# Shaping an antibody Fv against a Tnp1/En/Spm-like protein

An exposed loop phenylalanine, a strand tryptophan, scattered charges and open stretches of backbone share one protein surface. A binder has to cover the aromatic rings while also finding partners for the polar groups beside them. The surface belongs to a transposase Tnp1/En/Spm-like domain-containing protein from flowering plants (Mesangiospermae), and the sequence may represent just one domain.

Target sequence: MLISINLYLTMSFIFYFRSIKNSKKKCNLLDISGSGKIVAEGHWSSSDPNQLVHFVPLGPNAMRVWVDMPSIPDALLWRPTSELECIKDAVGTTIAWPSKKVVVL

Starting Fv: VH: EVQLVESGGGLVRPGRSLRLSCTVSGFTFSKSAMSWVRQAPGKGLEWISFISSKSLGYTKEYAASVKGRFTISRDDSKNIAYLQMNSLKTEDTAVYYCTRLTDTPPIGLSSDENNVWGQGTTVTVSS VL: DIQMTQSPSSLSASVGDRVTITCRTSQDINNNLAWYQQKPGKAPKLLIFDADILLTGVPSRFSGSGSGTVFTLTISSLQPEDFAAYYCQQRRLLRWTFGQGTRLEIK

Structure prediction before any mutation:
Amino acid sequence: MLISINLYLTMSFIFYFRSIKNSKKKCNLLDISGSGKIVAEGHWSSSDPNQLVHFVPLGPNAMRVWVDMPSIPDALLWRPTSELECIKDAVGTTIAWPSKKVVVL
Amino acid sequence: EVQLVESGGGLVRPGRSLRLSCTVSGFTFSKSAMSWVRQAPGKGLEWISFISSKSLGYTKEYAASVKGRFTISRDDSKNIAYLQMNSLKTEDTAVYYCTRLTDTPPIGLSSDENNVWGQGTTVTVSS
Amino acid sequence: DIQMTQSPSSLSASVGDRVTITCRTSQDINNNLAWYQQKPGKAPKLLIFDADILLTGVPSRFSGSGSGTVFTLTISSLQPEDFAAYYCQQRRLLRWTFGQGTRLEIK
């Protein structure tokens, strides 16, 4: 059951953003193609290679990132799952992203 | 509405076998990992088994207390997870829950929606 | 397997009290800790994941903190409906083990 882009506009979604206690973990996700474009805003939660992300270890040179707000909703994920193919599919959950493409704010 | 319903519990003698079923609805079962967790009378929760989704190859894990005796399986076409319990011991007496334990609950969903447990089925192993 | 030890094993408190439950792990789990509430005769309910993130619908009087090997669950002003057992669970390694539980009784 995937969270749709419409869900990120709900009051529950707004309360979730306000409950995040570590504002120093805010980040932007850059397009994996090297274009330099921001595909999403989020917050990172782990760089531990053993961290599970949808039951798959994160691995080296990657970060687990919560996708908070899409910027380019149709941008493809670096590590898709059967349910998550684009940024819009990942809003409200975590994904793995290359560390070099995560800009900590 | 997401539902998990356990069945197959009962009273059995030591050394016998039971198969528990967990029938699920309200989500795409084949894309979810499933777990069995038990609770002996008056005791805490014990994770006992896990099976991954189809896309992750149906990998399985077991607690040391049941490994070699219990087998987890699933039938995605029927939306059923199974726990085959062989060589039952009196210490296996417990309420058995099936659950969809997610490693990262999606935001915006309540606890009832994110980490759904059945109501449990009781297994009593006694002479 | 990662062993999980909760303290206290049981606790009596009055409505309005602040209570704290501690979970210690045998190895570093970063922030991969969940807290569950279980009322008598009911299945457990997930309250908190990633150590300090409350699920939607969980009252704001509940909070979690900690990282590494020591974690706490706090109820800032105990209510009658909070009478329950509480369990921590590690989620760093796939064999997601539980603490032994803490029974919270209202005086």

The structures and binding changes described here all come from computation, with no measurement behind them. Heavy- and light-chain residues carry the prefixes H: and L:, target residues carry none, and numbering is sequential along each chain. Each design is made from, and compared with, the parent sequence, meaning the best one so far.

1. H:P106R, in CDR-H3, gives a far better predicted binder and becomes the parent sequence. Proline only grazes G92, whereas arginine hydrogen-bonds to the backbone of D89 and V91 and rests against T93. Its long, donor-rich side chain suits exposed carbonyls, which probably explains the gain. Nearby, H:P105 gains a backbone hydrogen bond to T93, and H:T104 shifts from W66 and T94 toward V53 and H54.

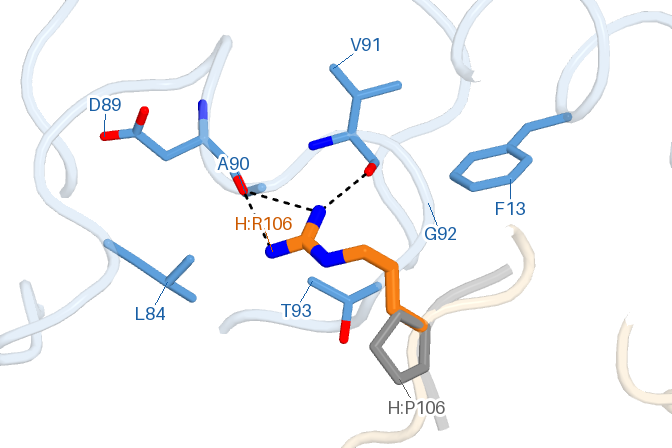
H:P106R near D89, V91, G92 and T93, with the old side chain gray, the new one orange and target residues blue. Dashes in these pictures mark polar contacts in a single prediction; some don't hold up in repeat predictions, and the text doesn't count them.

2. With H:G108H, also in CDR-H3, predicted binding is essentially unchanged. Glycine brushes L9 and histidine brushes V91, so the added ring finds little to hold, while H:R106 loses its hydrogen bond to V91. The parent sequence stays.

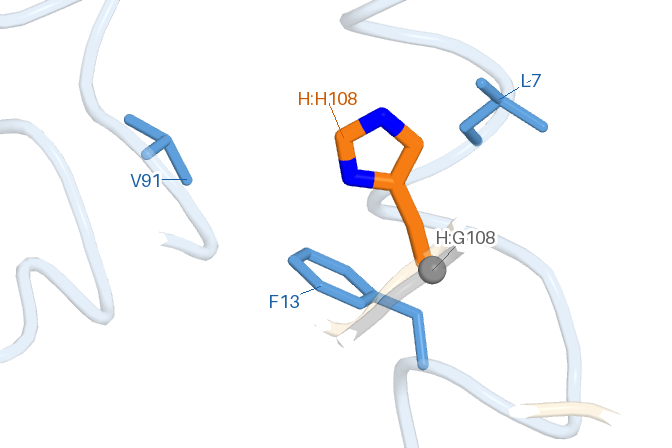
H:G108H with target residues L7, F13 and V91.

3. The CDR-H2 mutation H:S53H is neither a better nor a poorer predicted binder, and is set aside. Neither side chain makes lasting contact with the target. H:L56 slips off F55 at no evident cost.

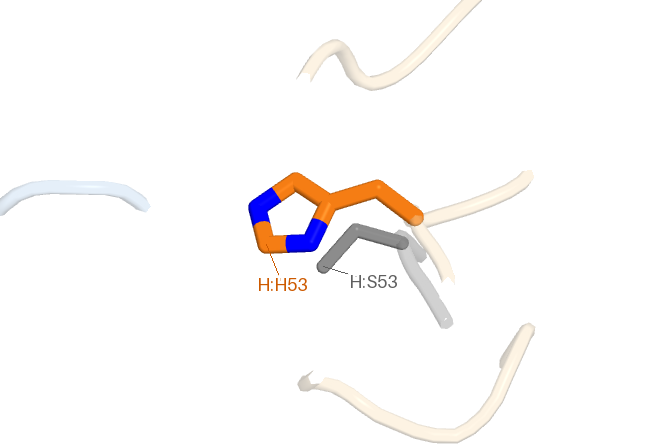
H:S53H, with no target residue close enough to be drawn.

4. L:F49L makes a poorer predicted binder and is dropped. This framework phenylalanine lies against W66, and leucine loses that contact. The tryptophan appears to need the reach and broad face of a ring here, so hydrophobicity alone is not enough.

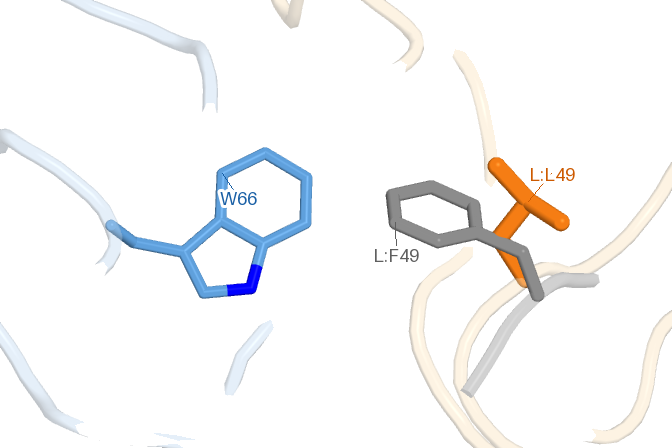
L:F49L beside target residue W66.

5. L:I53L, in CDR-L2, leaves the prediction level, and isoleucine is retained. Leucine still covers W66 and also reaches Y16 on a helix. Either aliphatic shape seems to serve, and the extra contact brings no clear benefit.

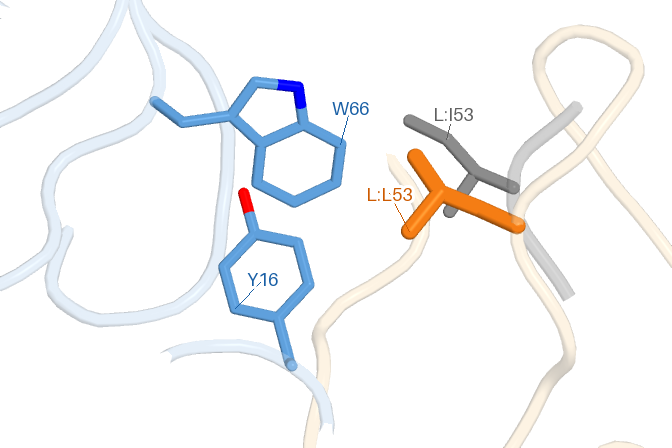
L:I53L with target residues Y16 and W66.

6. Predicted binding holds steady with L:N32T in CDR-L1, so the parent sequence stands. Asparagine hydrogen-bonds to Q51, which the shorter threonine hardly reaches. The bond may be worth little because water can satisfy the same groups.

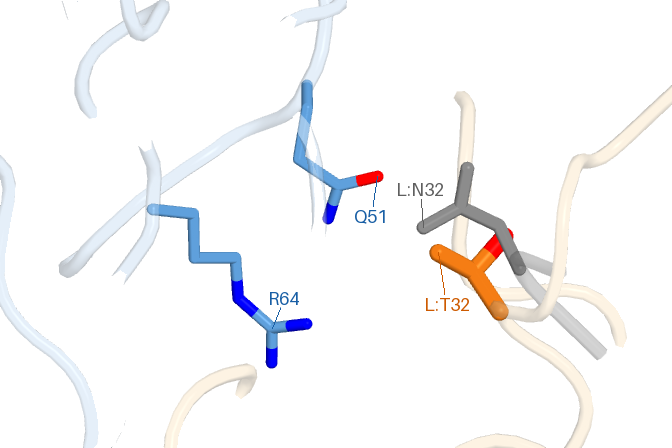
L:N32T with target residues Q51 and R64.

7. H:T102N, in CDR-H3, is a comparable predicted binder and is not carried forward. Both small polar residues sit at the fringe of F55. H:T104 swings back to W66 and T94, giving up V53, H54 and T93, which suggests that the loop has arrangements of similar worth.

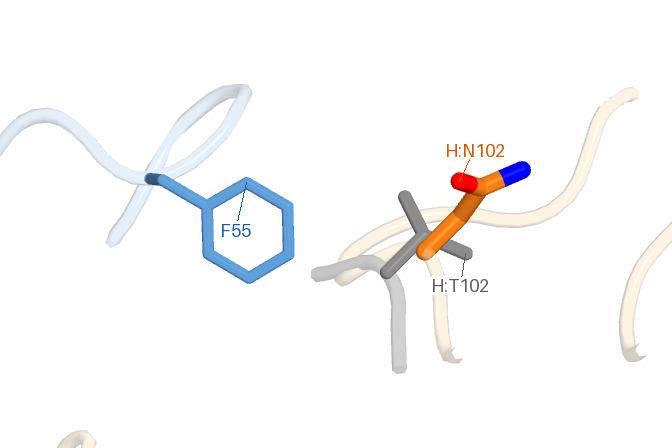
H:T102N beside target residue F55.

8. Combining H:T102M with H:R106I produces a poorer predicted binder, and both are discarded. Methionine remains as marginal to F55 as threonine. Isoleucine settles against M1 and I3 but cannot donate arginine's hydrogen bonds to D89 and V91, and H:D103 also loses its bond to the F55 backbone. Losing the arginine is a plausible cause, though neither mutation is tested alone.

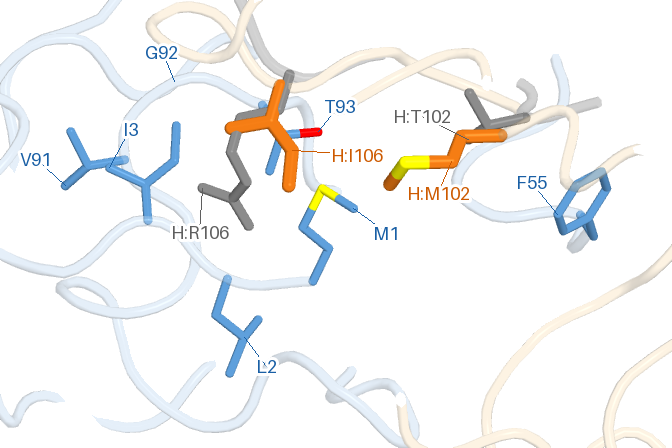
H:R106I and H:T102M with target residues including M1, I3, F55, V91 and T93.

9. A far poorer predicted binder results from H:A33G in CDR-H1 together with H:T104D in CDR-H3, and the parent sequence is kept. In the parent, alanine touches F55, while threonine fits against V53 and H54 and hydrogen-bonds to H54 and T93. The mutant complex cannot be modelled reliably, so its contacts are unknown. Removing a methyl group from F55 or forcing a charge into a close-fitting spot could each be responsible.

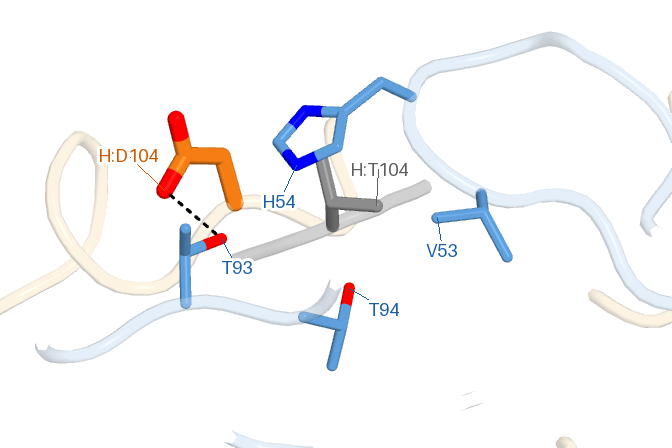
H:T104D with target residues V53, H54, T93 and T94.

10. H:D103Y in CDR-H3, paired with L:R92N in CDR-L3, gives a much poorer predicted binder and goes no further. Tyrosine lies along L52, H54 and F55 but lacks aspartate's hydrogen bonds to the H54 and F55 backbone. Asparagine merely skims L52, forfeiting arginine's salt bridge with D48. Nonpolar contact apparently fails to replace these polar pairings, although the cost cannot be divided between the mutations.

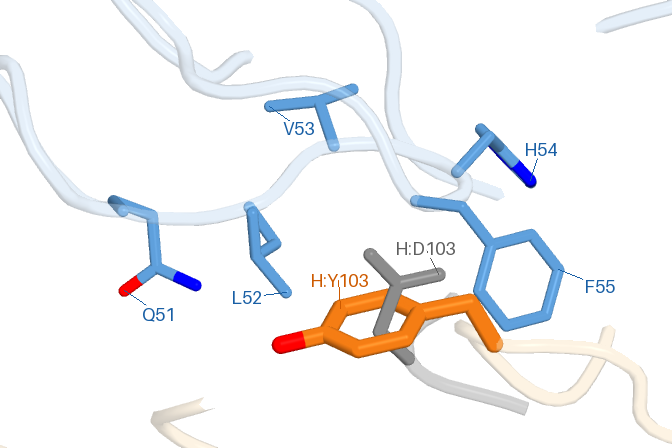
H:D103Y beside the target loop from Q51 to F55.

11. H:S53H, this time with L:W96Y in CDR-L3, yields a better predicted binder, and both enter the parent sequence. Histidine now lightly touches S82, and tyrosine takes over tryptophan's contact with F55. H:L101 joins the packing on F55 and H:K31 gains a backbone hydrogen bond to S82, while H:D103 loses its bond to F55. Since H:S53H alone is neutral in design 3, the gain likely comes from the tyrosine or the combination. A smaller ring may let its neighbors settle around F55.

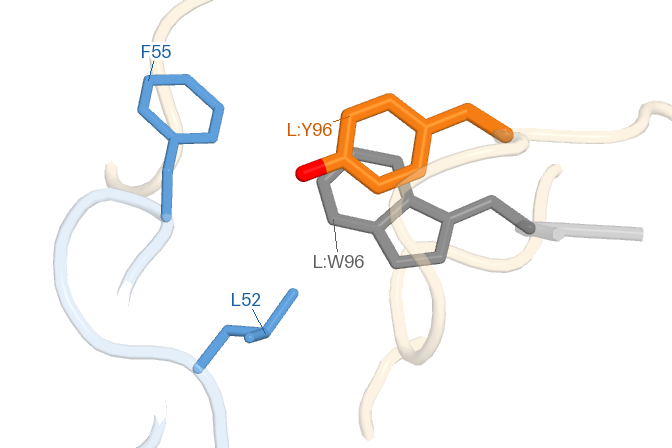
L:W96Y with target residues L52 and F55.

12. On this parent sequence, H:G108H makes no appreciable difference to predicted binding and is left out. Glycine has no lasting contact, and histidine only skirts Y8, S12 and V91. Meanwhile H:R106 loses its hold on V91 and G92, and H:I107 leaves W66. As in design 2, bulk here seems to unsettle the neighbors without adding a firm contact.

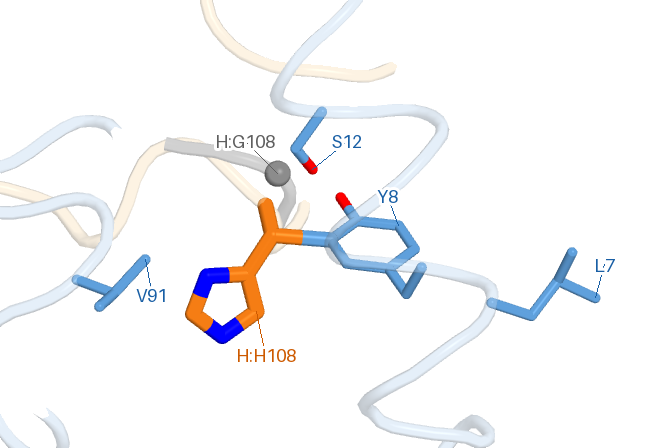
H:G108H with target residues L7, Y8, S12 and V91.

13. The CDR-L3 mutation L:L93N is a better predicted binder and joins the parent sequence. Leucine makes no persistent target contact, asparagine just brushes L52, and L:Y96 loses its packing on F55. These contacts do not explain the improvement. A polar residue may simply suit this spot in the loop better.

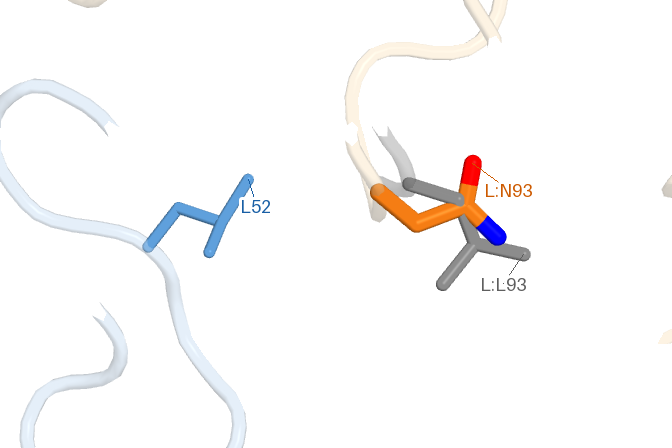
L:L93N beside target residue L52.

14. H:I107V with H:L109K, both in CDR-H3, leaves predicted binding about where it was, and neither is adopted. Valine preserves isoleucine's packing on Y16, W66 and G92, along with the backbone-to-backbone hydrogen bond to G92, which needs no particular side chain. Lysine gives up only leucine's faint contact with Y8.

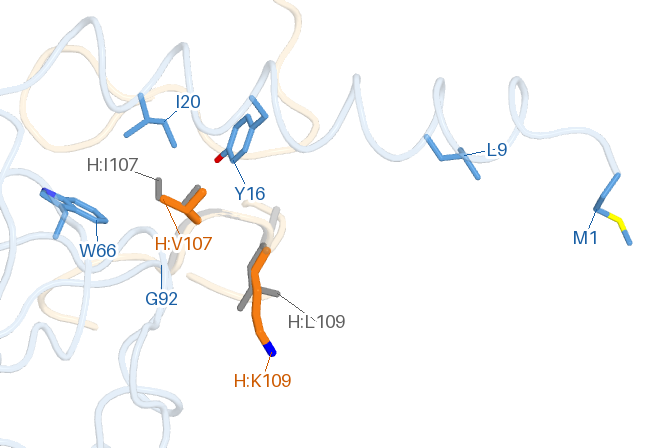
H:I107V and H:L109K with target residues including Y16, W66 and G92.

15. H:L56I, in CDR-H2, is an equivalent predicted binder, so leucine stays. Both isomers cover F55 and V56, suggesting that the position of the branch matters little. Elsewhere, H:I107 picks up F13 and H:D103 lets go of V53.

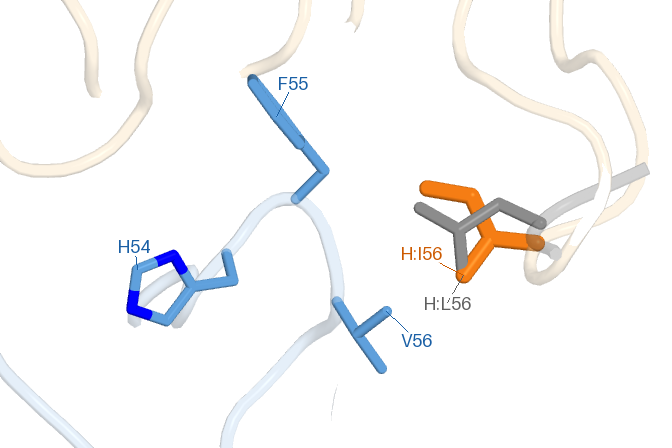
H:L56I with target residues H54, F55 and V56.

The best sequence overall is design 13, which carries H:S53H, H:P106R, L:L93N and L:W96Y. It is a far better predicted binder than the starting Fv, and its interface is modelled with confidence.

Final Fv: VH: EVQLVESGGGLVRPGRSLRLSCTVSGFTFSKSAMSWVRQAPGKGLEWISFISHKSLGYTKEYAASVKGRFTISRDDSKNIAYLQMNSLKTEDTAVYYCTRLTDTPRIGLSSDENNVWGQGTTVTVSS VL: DIQMTQSPSSLSASVGDRVTITCRTSQDINNNLAWYQQKPGKAPKLLIFDADILLTGVPSRFSGSGSGTVFTLTISSLQPEDFAAYYCQQRRNLRYTFGQGTRLEIK

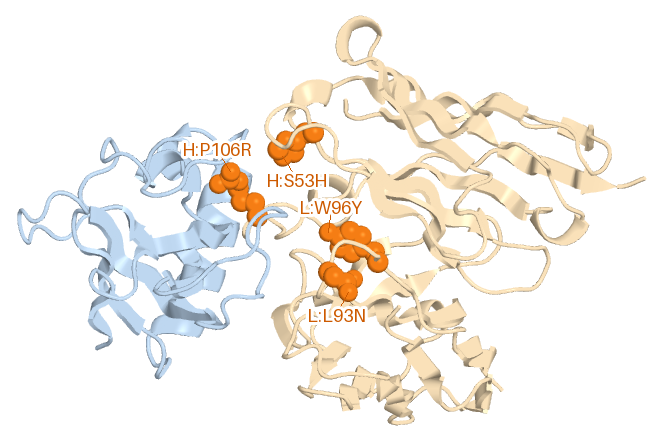
The final complex, with the target pale blue, the binder pale orange and the side chains that differ from the start as orange spheres.

For this target, the predictions favor nonpolar cover on both aromatic residues. F55 is surrounded by H:A33, H:F50, H:L56, H:L101 and L:L94, with isoleucine equally acceptable at H:56. W66 is best served by an aromatic ring at L:49, supported by branched aliphatic residues at L:53 and H:107.

Around these patches, the models favor well-placed polar groups, above all arginine at H:106 to reach the backbone of D89 and V91. The best design also keeps H:D103 against the H54 backbone, H:T104 bonded to R64 and T94, and salt bridges from L:D50 to R64 and from L:R92 to D48. Asparagine is preferred to leucine at L:93, as is the pairing of L:Y96 with H:H53 to the original residues, for less certain reasons.

The predictions argue against replacing the ring at L:49 with leucine, and against the paired changes that remove H:R106 with H:T102, H:A33 with H:T104, or H:D103 with L:R92. Added bulk at H:108 and like-for-like swaps elsewhere in the loops are expected to bring little.